Design review: a minibinder against the Clostridium perfringens phage gp6-like head-tail connector protein

The site on this connector protein posed a problem of mixed chemistry. Its largely helical surface set hydrophobic side chains among serines and charged residues, so a binder had to cover the former without stranding polar groups away from water.

Target sequence: MISLEEVKSFLRLDDDLDDNYIETILIPSAIGFVTNYTGLSREQLEEKPELKSAMLLTCSMLYDNRDGMLSSQFRISPVLKSILDLHSIVTIA

Starting binder, 68 residues: PSLATRRVLRFLRENPRPSAASFLRFANDAVEETGDDDEADTRLFARIFSLISRGDYDEVERIVDALS

Modelled complex:
């Protein structure tokens, strides 16, 4: 699973001002979003390194929108959506 | 090809074996900076991302050559 240090590296943060927010809000929210979107279990996510990167991108999106002033409508990145679509179990129609 | 796709193809020519995270950040930035709303482009980038994640750089190179 992704760690605080991995998220901070991806976001290019070099202080600890947001450590608690990242650990308690961003990481759980990113995991929940990816599992709900793909239908994969947490164990299946841990086996797919490309989904680790997708969770990091999800954290970046949520971090950019954390102050809520611009987020009357949150939009998933089209690149992220396409990656998640490749791994989703709901593609069987 | 779209401006975003041309930037991604150039990135891959200059960095033929990028890390998956590096590619993902670059492709996402390219889409946002150019305003690319073409779903075909983002599907292509997701496919390339998956190939990089699996280490199949030969297939990535074939895709880059086909689109050049």
């Amino acid at each position: 699973m992704i760690s605080l240090e991995e998220v901070k590296s991806f976001l290019r943060l070099d202080d600890d001002l947001d450590d608690n927010y990242i650990e308690t809000i961003l990481i759980p929210s990113a995991i929940g979003f990816v599992t709900n979107y793909t239908g994969l279990s947490r164990e299946q996510l841990e086996e797919k390194p490309e989904l680790k990167s997708a969770m990091l991108l999800t954290c970046s999106m949520l971090y950019d929108n954390r102050d809520g002033m611009l987020s009357s409508q949150f939009r998933i990145s089209p690149v992220l959506k396409s990656i998640l679509d490749l791994h989703s179990i709901v593609t069987i129609a | 090809p779209s401006l975003a796709t041309r930037r991604v193809l150039r990135f891959l020519r200059e960095n033929p074996r990028p890390s998956a995270a590096s590619f993902l950040r670059f492709a996402n930035d390219a889409v946002e900076e150019t305003g690319d709303d073409d779903e075909a482009d983002t599907r292509l980038f997701a496919r390339i991302f998956s190939l990089i994640s699996r280490g199949d750089y030969d297939e990535v190179e074939r895709i880059v050559d086909a689109l050049s």

All structures and outcomes here were model predictions, not experimental results. Each mutant was built on the template, the best design at that point, and compared with it. The starting binder could not be placed on the target with confidence.

1. With F49N in binder helix 3, predicted affinity increased, and the mutant became the template. The complex now had a defined arrangement, in which N49 hydrogen-bonded to the backbone of target E50 and lay against target I83. A small amide probably suited this partly polar spot better than a bulky ring.

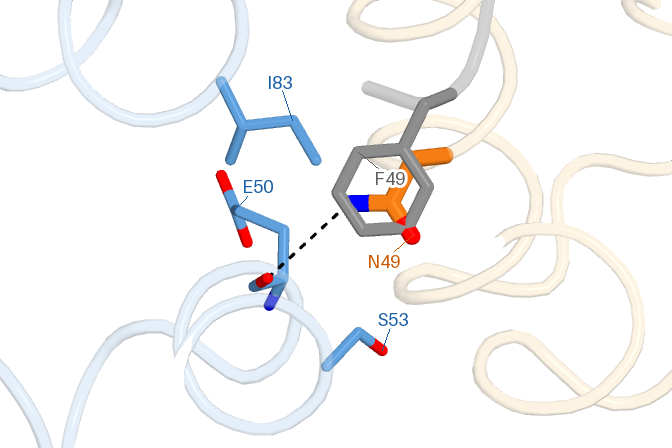
F49N near target E50, S53 and I83, with the old side chain gray, the new one orange and target residues blue. Dashes in these pictures mark polar contacts in a single prediction; the text counts only contacts that most of the models share.

2. The A27I swap in helix 2 did essentially nothing to predicted binding, and the template stood. Isoleucine rested on target V79, which alanine had only grazed. Other contacts came and went, including loss of the binder N49 hydrogen bond, so gains and losses may have cancelled.

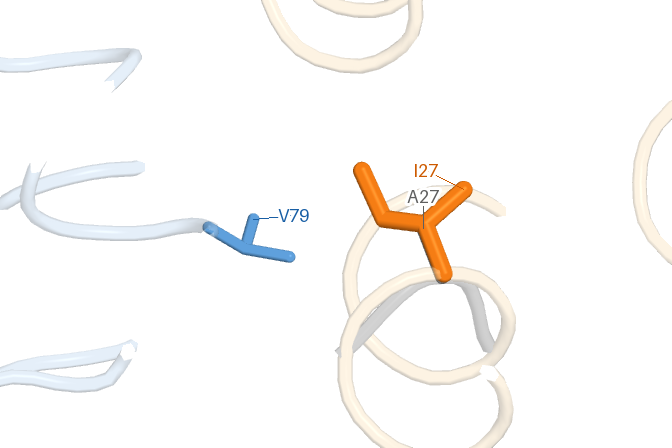
A27I beside target V79.

3. The read on A21W, in helix 2, was a large loss in predicted affinity. Alanine had sat against target F10, and with tryptophan the binder had no reliable placement. The indole was probably too big for the space.

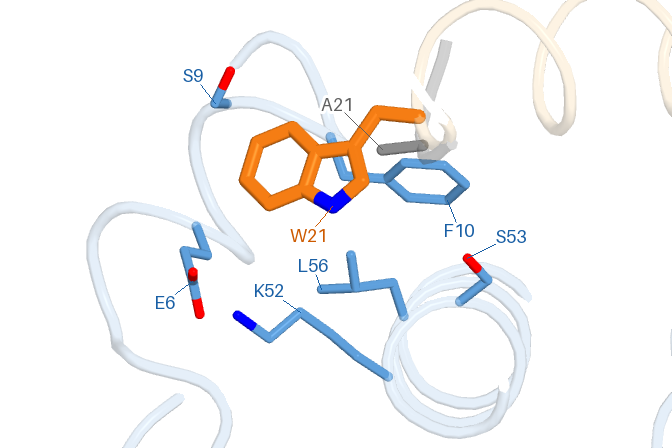
A21W with target E6, S9, F10, K52, S53 and L56.

4. Edited by R25D in helix 2, the binder was expected to bind less strongly. Arginine had hydrogen-bonded to the backbone of target F10 and lain against F10 and R12, despite sharing the latter's charge. Aspartate made a salt bridge with target R12 instead, and the binder N49 hydrogen bond disappeared. Charge pairing apparently could not replace arginine's reach.

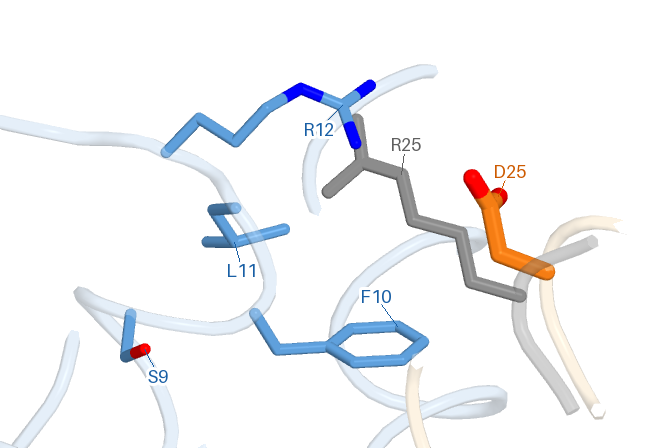
R25D with target S9, F10, L11 and R12.

5. Placed in the template, R25V seemed unfavorable to modelled binding. Without arginine's contacts to target F10 and R12, no dependable complex emerged. Valine was short, lacked a side-chain donor and suited helices poorly, any of which may have mattered.

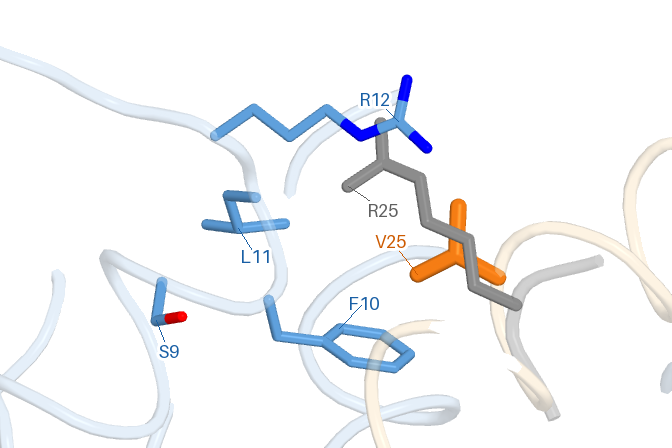
R25V with target S9, F10, L11 and R12.

6. Next to the template, the mutant with A27E in helix 2 and D37F in a loop was predicted to bind worse. A27 had skimmed target V79 and D37 had leaned on target P78. The mutant's position on the target was uncertain, and neither swap could be blamed alone.

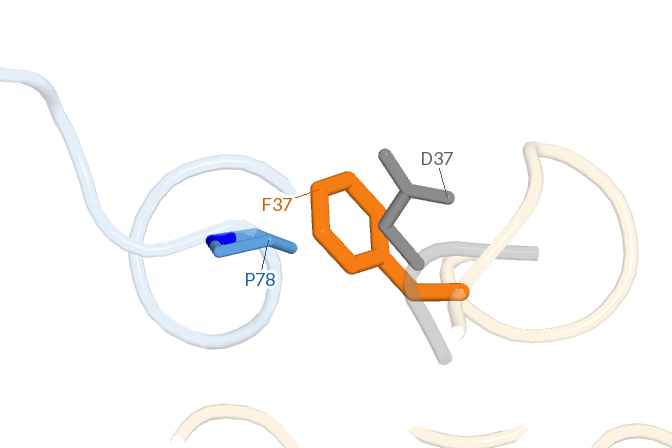
D37F beside target P78.

7. With A46L in helix 3, predicted affinity decreased. Alanine had nestled against target S82 and I83, whereas the leucine mutant could not be confidently positioned. The helices probably approached too closely here for a larger side chain.

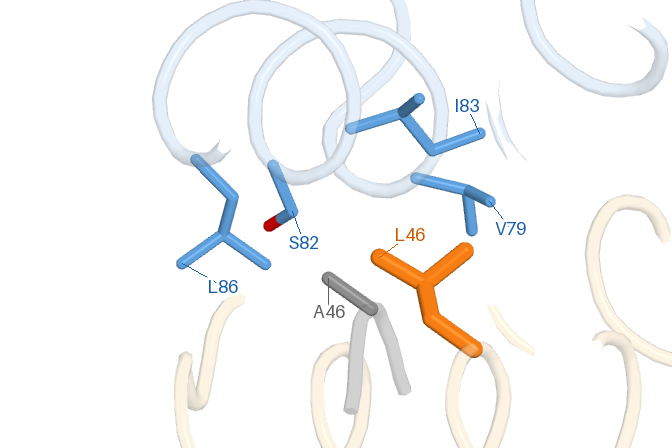
A46L with target V79, S82, I83 and L86.

8. The effect of R43E, in helix 3, on computed binding was essentially nil, and the swap was not kept. Both side chains only brushed target S82, which suggested a position too peripheral for its charge to matter.

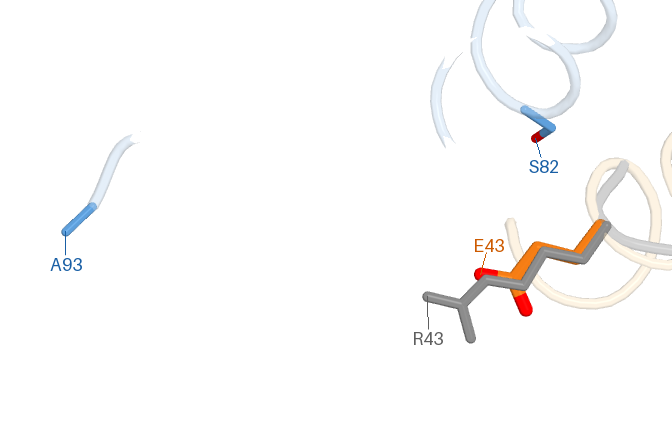
R43E with target S82 and A93.

9. The read on A21E with N28A, both in helix 2, was a loss in predicted affinity. E21 kept contact with target F10 and added L56. A28 still met target L57 but lacked asparagine's hydrogen bond to target S77, and the binder N49 hydrogen bond also vanished. Those losses may have outweighed the new packing, though the swaps were not separated.

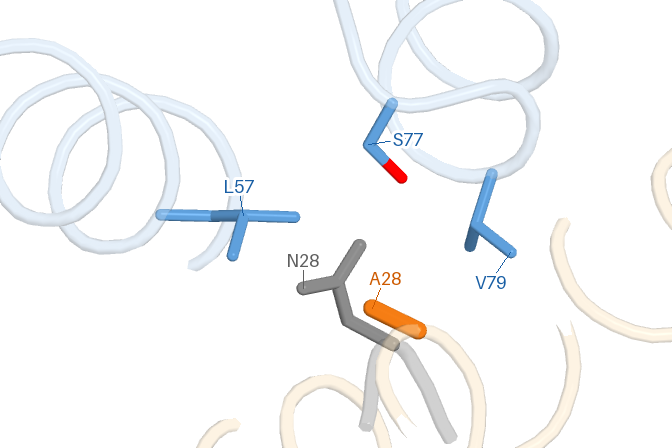
N28A with target L57, S77 and V79.

10. Edited by L24I in helix 2, the binder was predicted to bind far more strongly, and this became the template. Leucine had contacted target S53, L57 and I83, and isoleucine retained these while adding F10 and V79. Moving the branch nearer the backbone apparently fitted this hydrophobic patch better, even though binder D37 and N49 lost some packing.

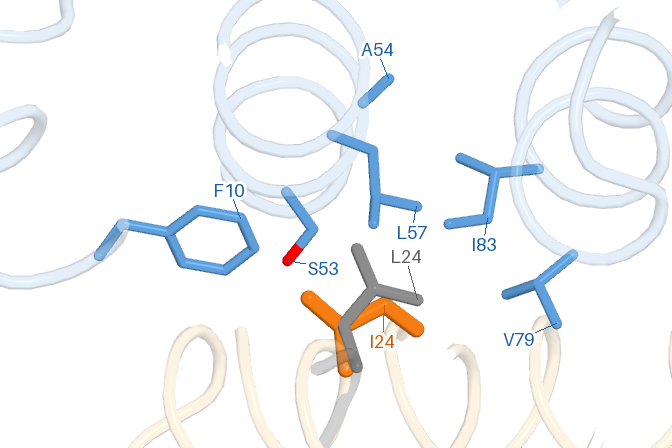
L24I among target F10, S53, A54, L57, V79 and I83.

11. In the template's helix 3, S53E appeared unfavorable to predicted binding. The binder's serine had rested against target P49 and E50. Glutamate kept the E50 contact and hydrogen-bonded to the target's own S53, but left P49, while binder N49 lost its backbone hydrogen bond. An acid beside target E50 may also have been unwelcome.

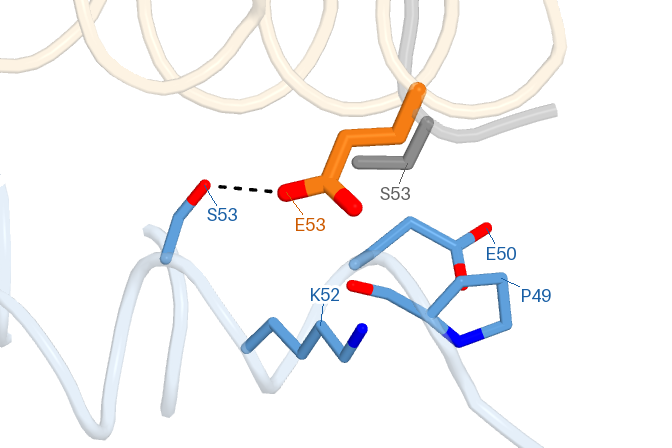
Binder S53E with target P49, E50, K52 and S53.

12. Next to the template, the I24N mutant was modelled to bind far worse. Isoleucine had bridged target F10, S53, L57, V79 and I83, and with asparagine no trustworthy arrangement remained. Burying an amide among mostly hydrophobic groups was probably costly.

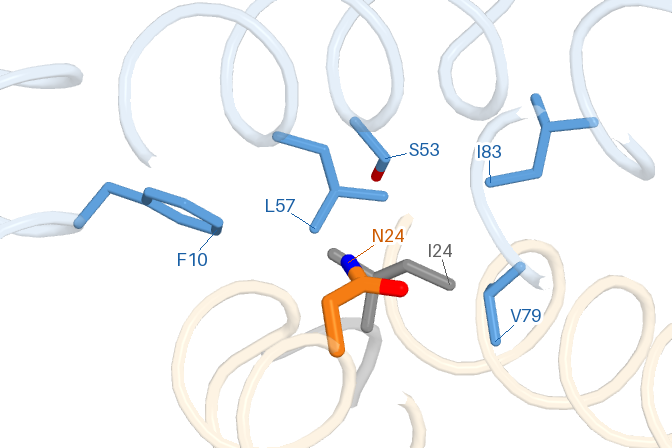
I24N among target F10, S53, L57, V79 and I83.

13. With A20Y and N28F in helix 2, predicted affinity fell sharply. Y20 pressed on target E50 and S53, where alanine had scarcely reached S53. F28 spread over target L57, M61, S77 and V79 but gave up the S77 hydrogen bond, and binder S53 left target P49. The rings may have crowded the interface, with each one's share unknown.

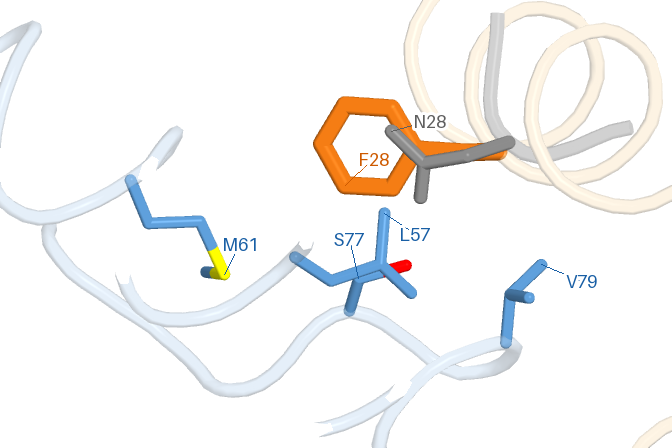
N28F with target L57, M61, S77 and V79.

14. What R25F did to predicted binding was reduce it. In this template, arginine lay against target F10 and hydrogen-bonded to target S60. Phenylalanine contacted target F10 and R12 and removed the like-charge pairing, but offered no hydrogen bond. As with aspartate and valine, losing a long donor was a plausible cause.

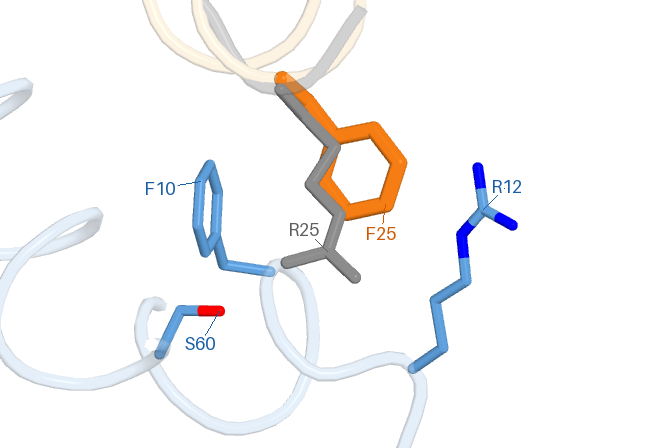
R25F with target F10, R12 and S60.

15. The read on R54N, in helix 3, was no real difference in computed affinity, so the template stayed. A salt bridge to target E50 became a hydrogen bond, and binder S50 formed another to the same glutamate, perhaps compensating.

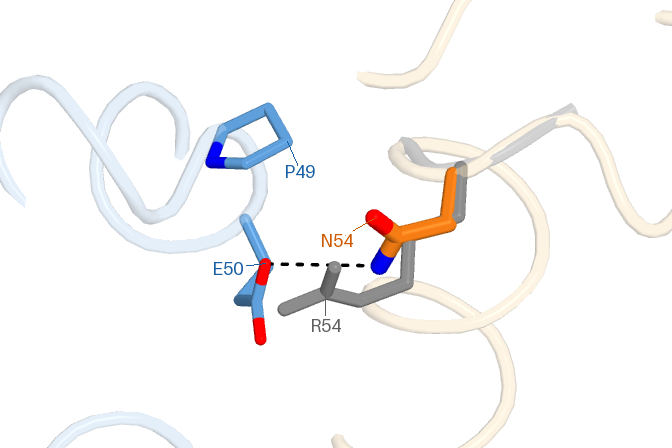
R54N with target P49 and E50.

16. Edited by S50L and R54H in helix 3, the binder was expected to bind more strongly, and both swaps entered the template. L50 settled against target E50, where serine had only grazed target E50, L86 and H87. H54 replaced the E50 salt bridge with a hydrogen bond and added contact with target P49. Closer packing probably helped, but neither swap was tested alone.

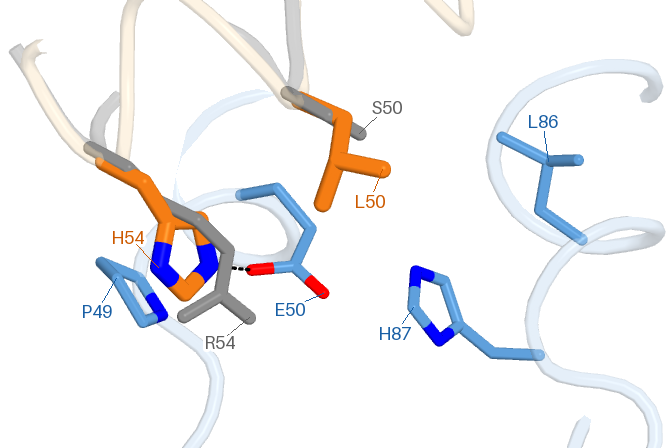
R54H and S50L with target P49, E50, L86 and H87.

17. Placed in the template, I24H seemed strongly unfavorable to predicted binding. Histidine kept target L57 and V79, reached M61 and hydrogen-bonded to S77, but abandoned F10, S53 and I83. The binder shifted, and its R25 traded target F10 for a salt bridge with target D64. Like asparagine, histidine was probably too polar and wrongly shaped for the patch.

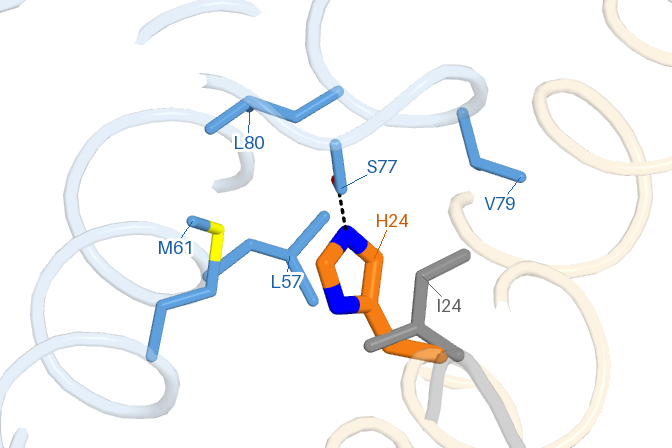
I24H, with the old binder laid onto the new pose, near target L57, M61, S77, V79 and L80.

18. Next to the template, the H54N mutant was predicted to bind about equally well, and it was not adopted. Histidine's contacts with target P49 and E50 dwindled to light touches. Binder A21 gained contact with target F10, while binder D29 lost its salt bridge to target R12. This tolerance hinted that L50 mattered more than H54 in the earlier pair.

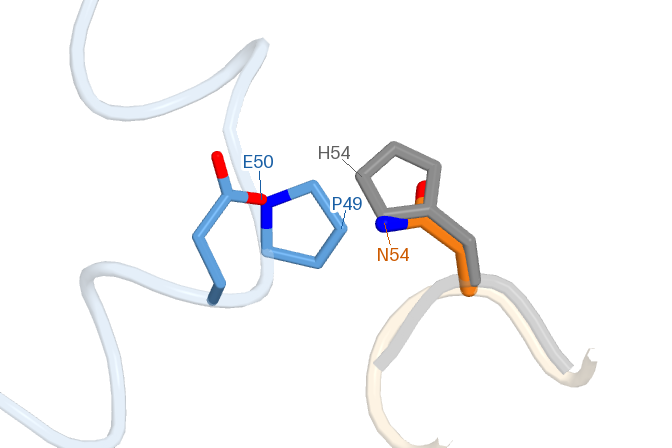
H54N with target P49 and E50.

The best design overall was mutant 16, carrying L24I, F49N, S50L and R54H. It was predicted to bind far better than the start, with a confidently modelled interface.

Final sequence: PSLATRRVLRFLRENPRPSAASFIRFANDAVEETGDDDEADTRLFARINLLISHGDYDEVERIVDALS

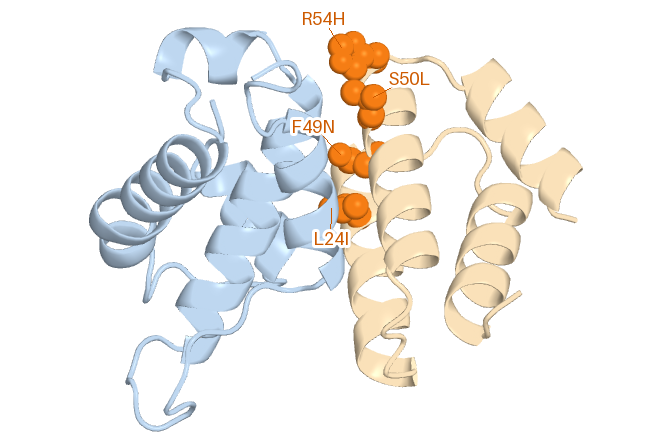
The whole final complex, with the target pale blue, the binder pale orange and side chains differing from the start as orange spheres.

On binder helix 2, the predictions favored isoleucine at 24, seated among target F10, L57, V79 and I83. They favored arginine at 25, reaching the backbone of target F10 despite the nearby charge of R12. Binder N28 supplied a hydrogen bond to target S77, although it was only ever replaced in paired swaps.

On helix 3, they favored a small alanine at 46 against target S82, I83 and L86, and asparagine at 49 bonding to target S53 and the E50 backbone. Binder L50 and S53 covered the edge at target P49 and E50, where position 54 accepted several polar side chains. Binder T42 bonded to target S82, and D29 to target R12, but neither was varied.

The predictions disfavored polar residues at binder position 24, tryptophan at 21, leucine at 46, glutamate at 53 and paired aromatic rings at 20 and 28. A new salt bridge or broader contact did not pay when it displaced existing packing and hydrogen bonds.